Client: What is the target, and where does the antibody sit on it?

Consultant: It is a DUF6869 domain-containing protein from Bradyrhizobium. The site is mostly helical, with adjoining loops, and mixes aromatic, aliphatic and polar side chains. All structures and binding effects here are computed, not measured.

Client: The target sequence is: MTNRHDLARAWIDYHRLPQREANAHPLFSAWETLDALVRDQPEAAWPIIRDLWALDPSDRMLALIAAGPVEDLLCQHGADFIGRIEQLARQEPVVRKMLGAVWGQSRMADDVWRRLKAVAGPSF

The starting antibody Fv is: VH: QVQLVQSGAEVKKPGASVKVSCKAFGYIFNHYAIHWVRQAPGQGLEWVGWIDPDNGKTNYAQKFQGRVTMTRDTSISTAYMELSRLRSDDTAVYYCARDTSFALALAIWGQGTMVTVSS VL: DIQMTQSPSSVSASVGDRVTIACRASESARYRLNWYQQRPGKAPQLLIYAAYLEYSGVPSRFSGSGSGTDFTLTINSLQPEDFATYYCQQSNPDASTFGGGTKLEIK

The predicted pose of the binder on its target:
Amino acid sequence: MTNRHDLARAWIDYHRLPQREANAHPLFSAWETLDALVRDQPEAAWPIIRDLWALDPSDRMLALIAAGPVEDLLCQHGADFIGRIEQLARQEPVVRKMLGAVWGQSRMADDVWRRLKAVAGPSF
Amino acid sequence: QVQLVQSGAEVKKPGASVKVSCKAFGYIFNHYAIHWVRQAPGQGLEWVGWIDPDNGKTNYAQKFQGRVTMTRDTSISTAYMELSRLRSDDTAVYYCARDTSFALALAIWGQGTMVTVSS
Amino acid sequence: DIQMTQSPSSVSASVGDRVTIACRASESARYRLNWYQQRPGKAPQLLIYAAYLEYSGVPSRFSGSGSGTDFTLTINSLQPEDFATYYCQQSNPDASTFGGGTKLEIK
């Protein structure tokens, strides 16, 4: 696939741009598109988000994935996704690491935050 | 066109309260938090807090806990900040600003509301 | 709360100069650091978010760098419209804070 995989790659490529090129680049629309999907169509966003850390598991990119789409997903739709996040964290060290960069306790339901912290790796 | 339009300037006495409004245009109001930031004359920016319009959840800077209340009316796409027990050092321009869904940055700012507290 | 120390508090420069402005966090802000420009009498405007990403419409002469505790805003060839005050902000949604500002004045 197609549009899902293309969007994940575009999102990663956008965040790899040199700073002075980012604001005018056509890839900015990938950021806007994923942002809207997380809010409005989180089931469609979910597989795209999973592709992000598969495409680039570097510390910088994991921090951006955590601060952006993952934090927003858990803040806006945490009840529906925390269980899936827990399952992935048991299976994938990269997910446990990425979750260590999630902030936003004040934005999340208390039980979502507690469950997140129970599976997250150390802060980096 | 995305914009935030704030209510007009206010002059208040110490001990009073002030309520500033912030009306949103050009986007889905419920989708982005509204932050409040103030700036005393000749001074820097000071974060006051945010409200999530979707559920009414708020978070306030420690300095303003107990004196600030943020509310919203989703039917008219408007956020409010009320500051009580005003003191002269509350004299400032009060801005509302919309964050990104990342909660990373304040991309859209209102024009500011001057609140003057004097006896 | 993370305290933001911004330096210098003011700088004088000429059109065409390269200027750097520093912001230091008392504890790691990771990449959650934003830069704003404020012209006199106007609301602030977002320049840089996530430490290094230029916001839509921002001229390419503005760039941001850094992570963790040390951040820099660079203006590579000053234009007359760049004489303004610049603020950094760490954007932890639990407790956000601004730096004290840097006033950029014409020399």

How do we tell their residues apart?

Consultant: H: and L: mark the binder's heavy and light chains, and target residues have no prefix. Numbering is sequential along each chain, not by an antibody scheme. Each round is compared with the template, the best design so far.

Client: The first replacement is H:A33Y, in CDR-H1. What happens?

Consultant: Predicted affinity increases, and this becomes the template. H:Ala33 has no stable contact with the target, whereas the tyrosine lies against Arg107 and hydrogen bonds to it. An aromatic ring tipped with a hydroxyl suits arginine's flat, polar end, which probably explains the gain.

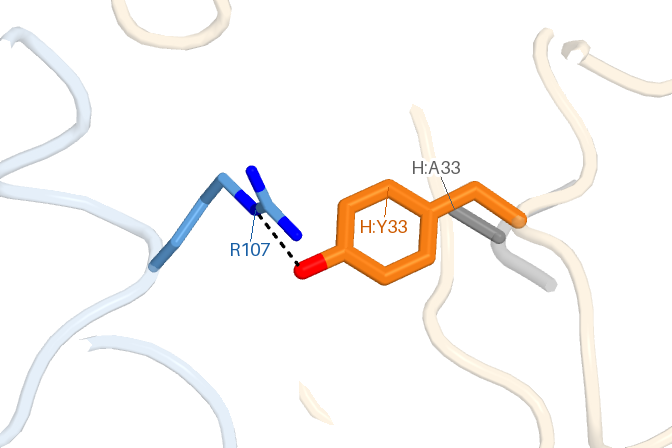
H:A33Y beside Arg107, with the old side chain gray, the new one orange and the target blue. The close-ups each come from a single predicted structure, whose polar contacts are dashed; the text goes by what most predictions agree on, which may be fewer bonds.

Client: What about L:Y49E, in the framework?

Consultant: Computed binding is about the same, so the template stays. The tyrosine's hydrogen bond to Tyr14 gives way to a salt bridge with Arg20. Nearby light-chain residues gain contacts, while H:Phe102 loses Trp31. These gains and losses may simply cancel.

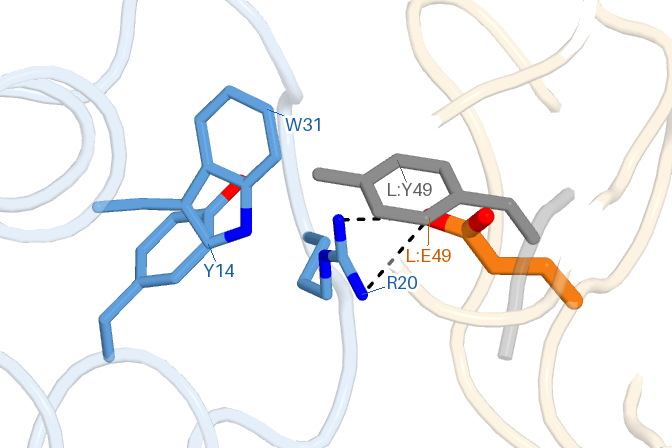
L:Y49E with target residues Tyr14, Arg20 and Trp31.

Client: And L:A29V+L:R30L, in CDR-L1?

Consultant: The pair is predicted to boost binding, and both are carried forward. L:Ala29 only grazes Trp103, but valine rests against it. L:Leu30 keeps the arginine's contact with Ala101, giving up Trp103 and hydrogen bonds to Ser123 and the Gly100 backbone. A better nonpolar fit may outweigh those bonds, though neither replacement can be credited alone.

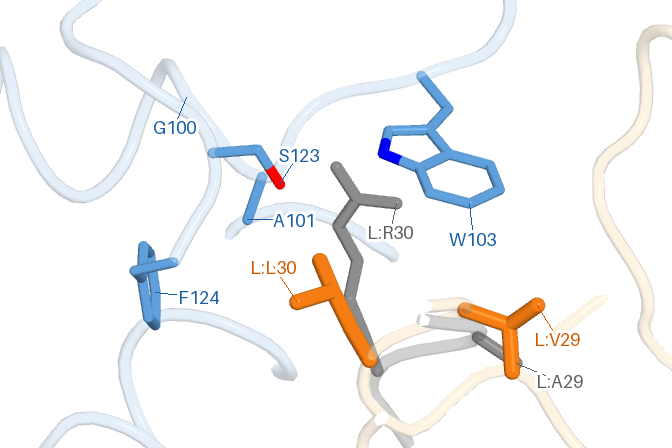
L:A29V+L:R30L with Gly100, Ala101, Trp103, Ser123 and Phe124 of the target.

Client: How does L:P93W fare in CDR-L3?

Consultant: It ranks lower and is dropped. Tryptophan retains proline's Arg107 contact and backbone hydrogen bond to Ser106, and even adds a bond to Glu71. However, both this position and neighboring L:Asp94 lose touch with Gly104. Proline's constrained ring may hold the loop in a shape that fits here.

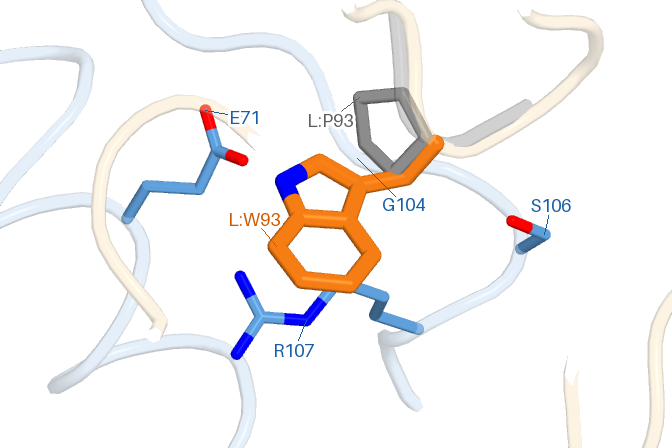
L:P93W among target residues Glu71, Gly104, Ser106 and Arg107.

Client: What does H:F102T do in CDR-H3?

Consultant: Predicted affinity is essentially unchanged, and the template keeps phenylalanine. Its ring touches Trp31, Leu64, Ala67 and Gly68. The smaller threonine holds on to Trp31 and Gly68 and adds a hydrogen bond to Asp35, which plausibly compensates for the lost nonpolar surface.

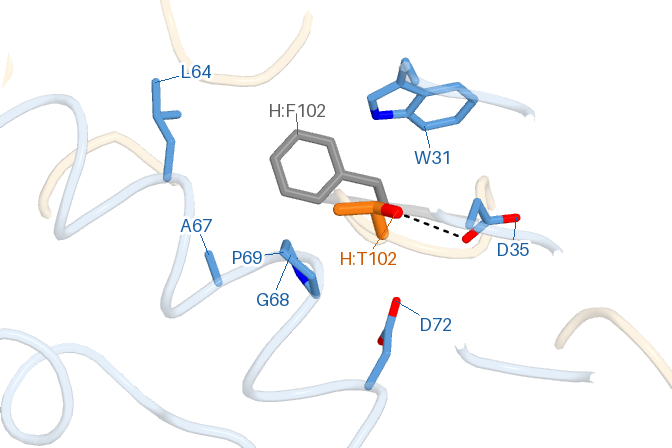
H:F102T with target residues including Trp31, Asp35, Leu64, Ala67 and Gly68.

Client: And H:W50N, in CDR-H2?

Consultant: That variant is predicted to bind far more weakly, so tryptophan stays. Its broad ring lies against Ser106 and Arg107, while asparagine makes no lasting target contact. H:Asn59 picks up a hydrogen bond to Ser106, but apparently cannot make up for the missing ring. Elsewhere, L:Tyr52 loses its hold on His15 and Leu64.

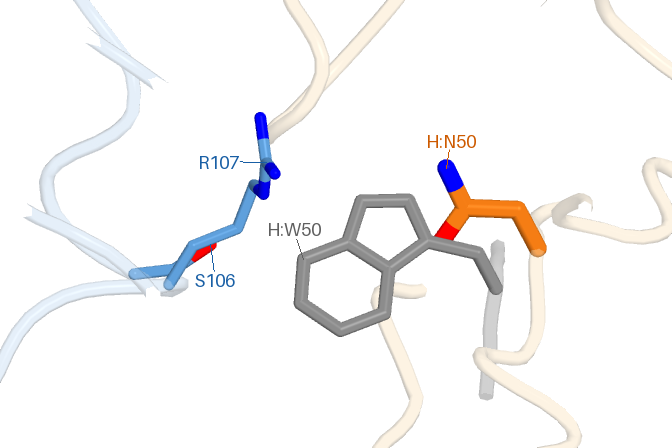
H:W50N beside the target's Ser106 and Arg107.

Client: What comes of H:S101T+L:L53F, in CDR-H3 and CDR-L2?

Consultant: Computed binding goes down, and neither is kept. H:Thr101 touches Trp31 but lacks serine's hydrogen bond to Asp35. L:Leu53 only brushes His15 and Ala22, whereas phenylalanine settles against His15 and Leu64, both of which L:Tyr52 loses. The new ring may displace its neighbor, or the missing Asp35 bond may matter; this round cannot separate the two.

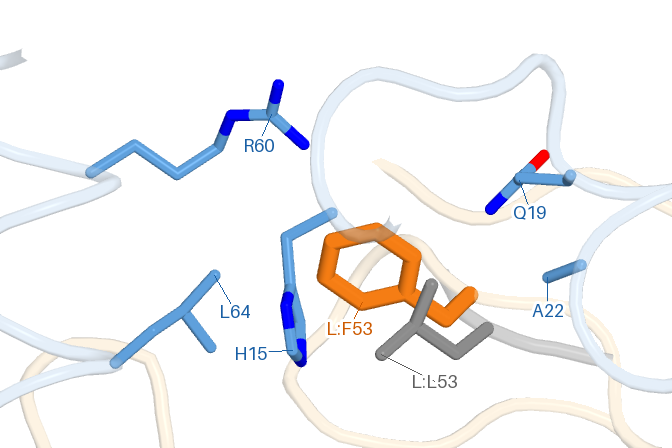
L:L53F with target residues His15, Gln19, Ala22, Arg60 and Leu64.

Client: How about L:E54Y+L:D94G, in CDR-L2 and CDR-L3?

Consultant: Predicted affinity decreases sharply, and the template stands. L:Tyr54 keeps glutamate's contact with Gln19 but not Arg20. L:Asp94 fits against Gly104 and Gln105, hydrogen bonding to the backbones of Gln105 and Ser106 and to the Ser106 side chain. Glycine retains only a bond from its own backbone to Ser106. Losing that network is a likely cause, although both replacements could contribute.

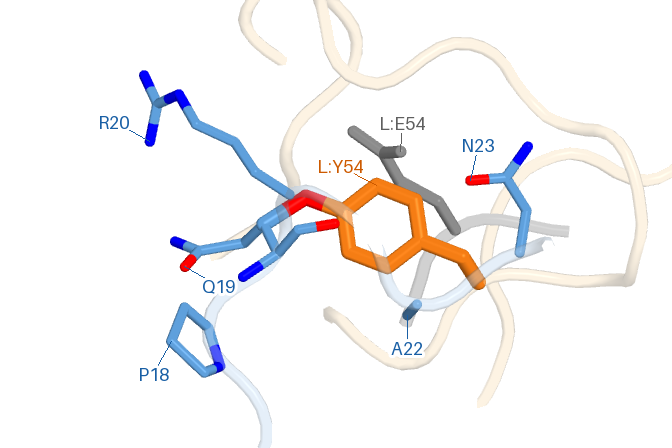
L:E54Y with Pro18, Gln19, Arg20, Ala22 and Asn23 of the target.

Client: And L:D94Q on its own?

Consultant: It ranks far lower, so aspartate remains. Glutamine still hydrogen bonds to Ser106, but loses the Gln105 backbone bond and the Gly104 contact. This round isolates the position, and suggests that a short, negatively charged side chain meets the backbone here in a way that a longer, neutral amide cannot.

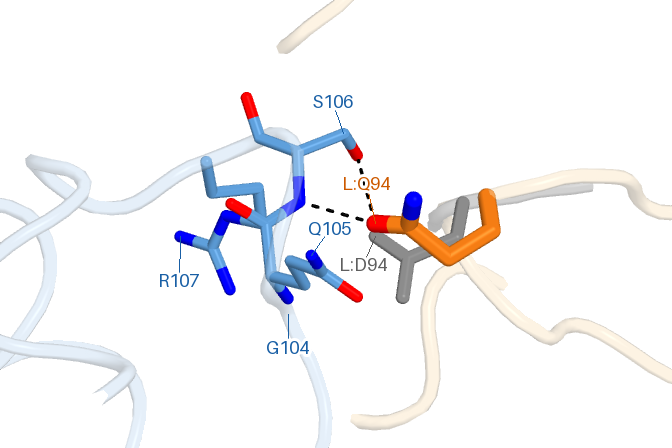
L:D94Q beside target residues Gly104, Gln105, Ser106 and Arg107.

Client: Back in CDR-H3, what does H:A103Y do?

Consultant: The design is predicted to bind more tightly and becomes the template. Alanine has no persistent contact, while tyrosine reaches Trp31, Leu64, Ala67 and Gly68 and hydrogen bonds to His15. H:Ser101 also gains a bond to Asp72. The ring seems to fill a largely nonpolar space between helices, with a polar partner available for its hydroxyl.

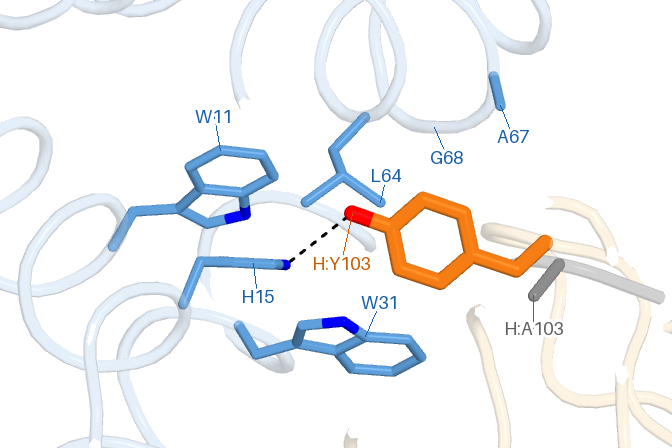
H:A103Y among target residues Trp11, His15, Trp31, Leu64, Ala67 and Gly68.

Client: What about L:A50K, in CDR-L2?

Consultant: It is predicted to diminish binding and is set aside. Lysine makes fuller contact with Leu64, which alanine hardly reaches, but other binder residues lose contacts with Tyr14, Gly104 and Arg107. Placing a long, charged side chain beside a nonpolar residue may cost more than the extra contact returns.

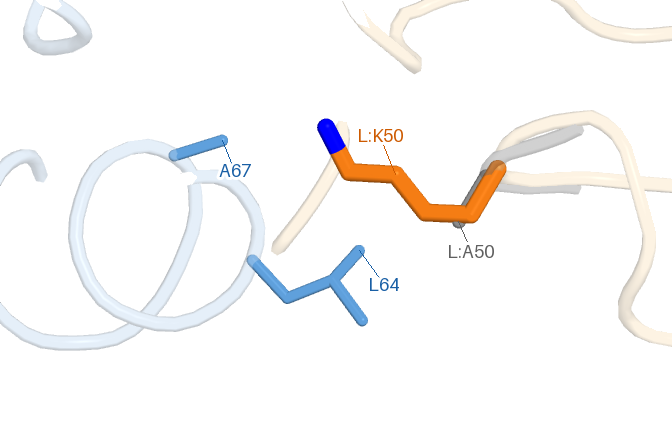
L:A50K beside the target's Leu64 and Ala67.

Client: How does H:W50Q+L:D94T compare?

Consultant: Computed binding goes down steeply, and neither is adopted. Glutamine, like asparagine earlier, fails to replace the tryptophan's contacts with Ser106 and Arg107. Threonine touches and hydrogen bonds to Ser106, but lacks aspartate's hold on Gly104 and Gln105. Both changes strip contacts from the same stretch of target, and their separate shares are unknown.

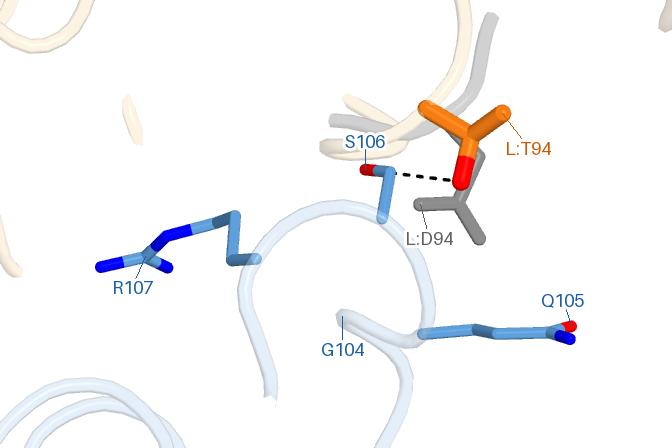
L:D94T with target residues Gly104, Gln105, Ser106 and Arg107.

Client: And H:T100Y+L:D94S?

Consultant: This pair is predicted to bind much more weakly, leaving the template as it is. In CDR-H3, tyrosine exchanges threonine's Trp31 contact for Asn23 and Phe28, and H:Ser101 loses its Asp72 bond. L:Ser94 bonds only to Ser106. The result fits a need for aspartate there, though the tyrosine's own effect is unresolved.

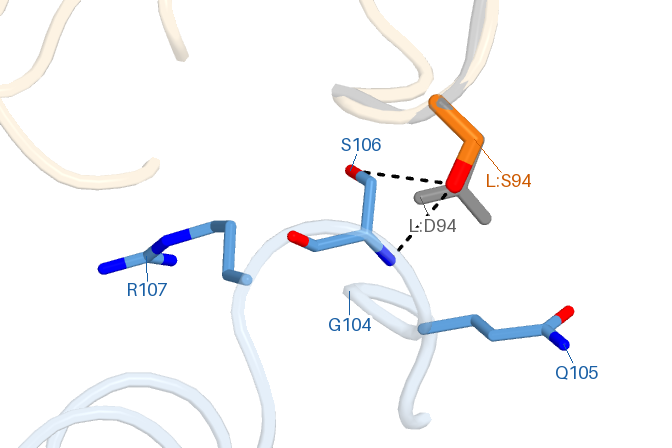
L:D94S alongside the target stretch from Gly104 to Arg107.

Client: What happens with L:P93H?

Consultant: Predicted affinity decreases, so proline is retained. Histidine leans on Trp103 but gives up Gly104, Arg107 and the backbone bond to Ser106. As with tryptophan at this position, L:Asp94 loses Gly104, supporting the idea that proline helps position its neighbor.

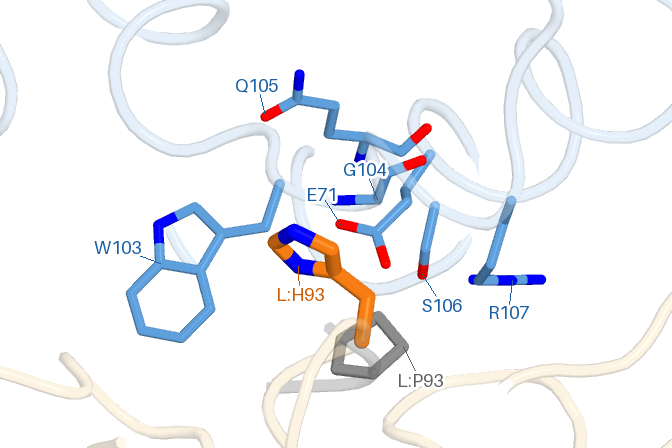
L:P93H with the target's Glu71 and the stretch from Trp103 to Arg107.

Client: And H:H31N, in CDR-H1?

Consultant: It ranks about level with the template, which keeps histidine. Both residues rest against Arg39 and hydrogen bond to it through their own backbone. That bond needs no particular side chain, which may explain the tolerance.

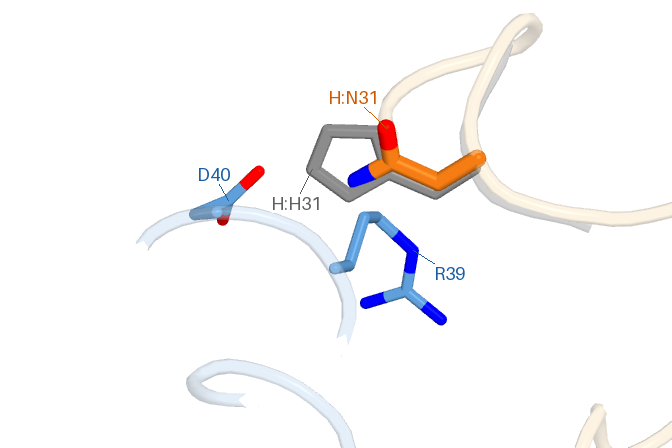
H:H31N beside target residues Arg39 and Asp40.

Client: What does L:Y52L do in CDR-L2?

Consultant: Computed binding holds roughly steady, and tyrosine stays. Leucine keeps Arg60 but loses Gln19, Leu64 and the hydrogen bond to the His15 backbone. Meanwhile, H:Tyr103 gains packing against His15 and L:Leu53 against Gln19, so neighbors may take up the slack.

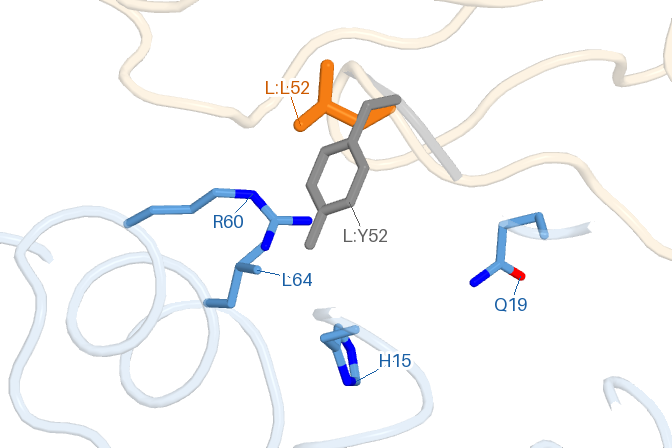
L:Y52L with His15, Gln19, Arg60 and Leu64 of the target.

Client: Which design is best overall?

Consultant: The one carrying H:A33Y+H:A103Y+L:A29V+L:R30L. It ranks far higher than the start, and its interface is predicted with confidence.

Its sequence is: VH: QVQLVQSGAEVKKPGASVKVSCKAFGYIFNHYYIHWVRQAPGQGLEWVGWIDPDNGKTNYAQKFQGRVTMTRDTSISTAYMELSRLRSDDTAVYYCARDTSFYLALAIWGQGTMVTVSS VL: DIQMTQSPSSVSASVGDRVTIACRASESVLYRLNWYQQRPGKAPQLLIYAAYLEYSGVPSRFSGSGSGTDFTLTINSLQPEDFATYYCQQSNPDASTFGGGTKLEIK

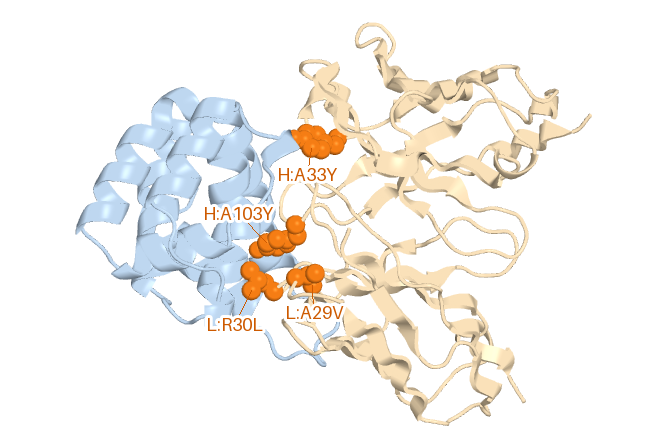
The whole final complex, with the target pale blue, the binder pale orange and side chains that differ from the start as orange spheres.

Client: So what does this target want from a binder?

Consultant: The predictions most strongly favor a close fit to the stretch from Gly104 to Arg107. That means aspartate at L:94 for its hydrogen bonds, proline at L:93, probably for loop shape, and broad aromatic side chains, H:Trp50 and H:Tyr33, against Arg107. They also favor tyrosine at H:103, spanning the helical surface around Trp31 and Leu64 while bonding to His15, and the nonpolar pair L:Val29 and L:Leu30 near Trp103 and Ala101.

Positions H:31, H:102, L:49 and L:52 each tolerate the one alternative tried, apparently because contacts are kept or traded. The predictions argue against smaller amides at H:50, bulky rings at L:93, lysine at L:50, and threonine at H:101 combined with phenylalanine at L:53. They also weigh heavily against giving up L:Asp94, even for a side chain that still hydrogen bonds to Ser106.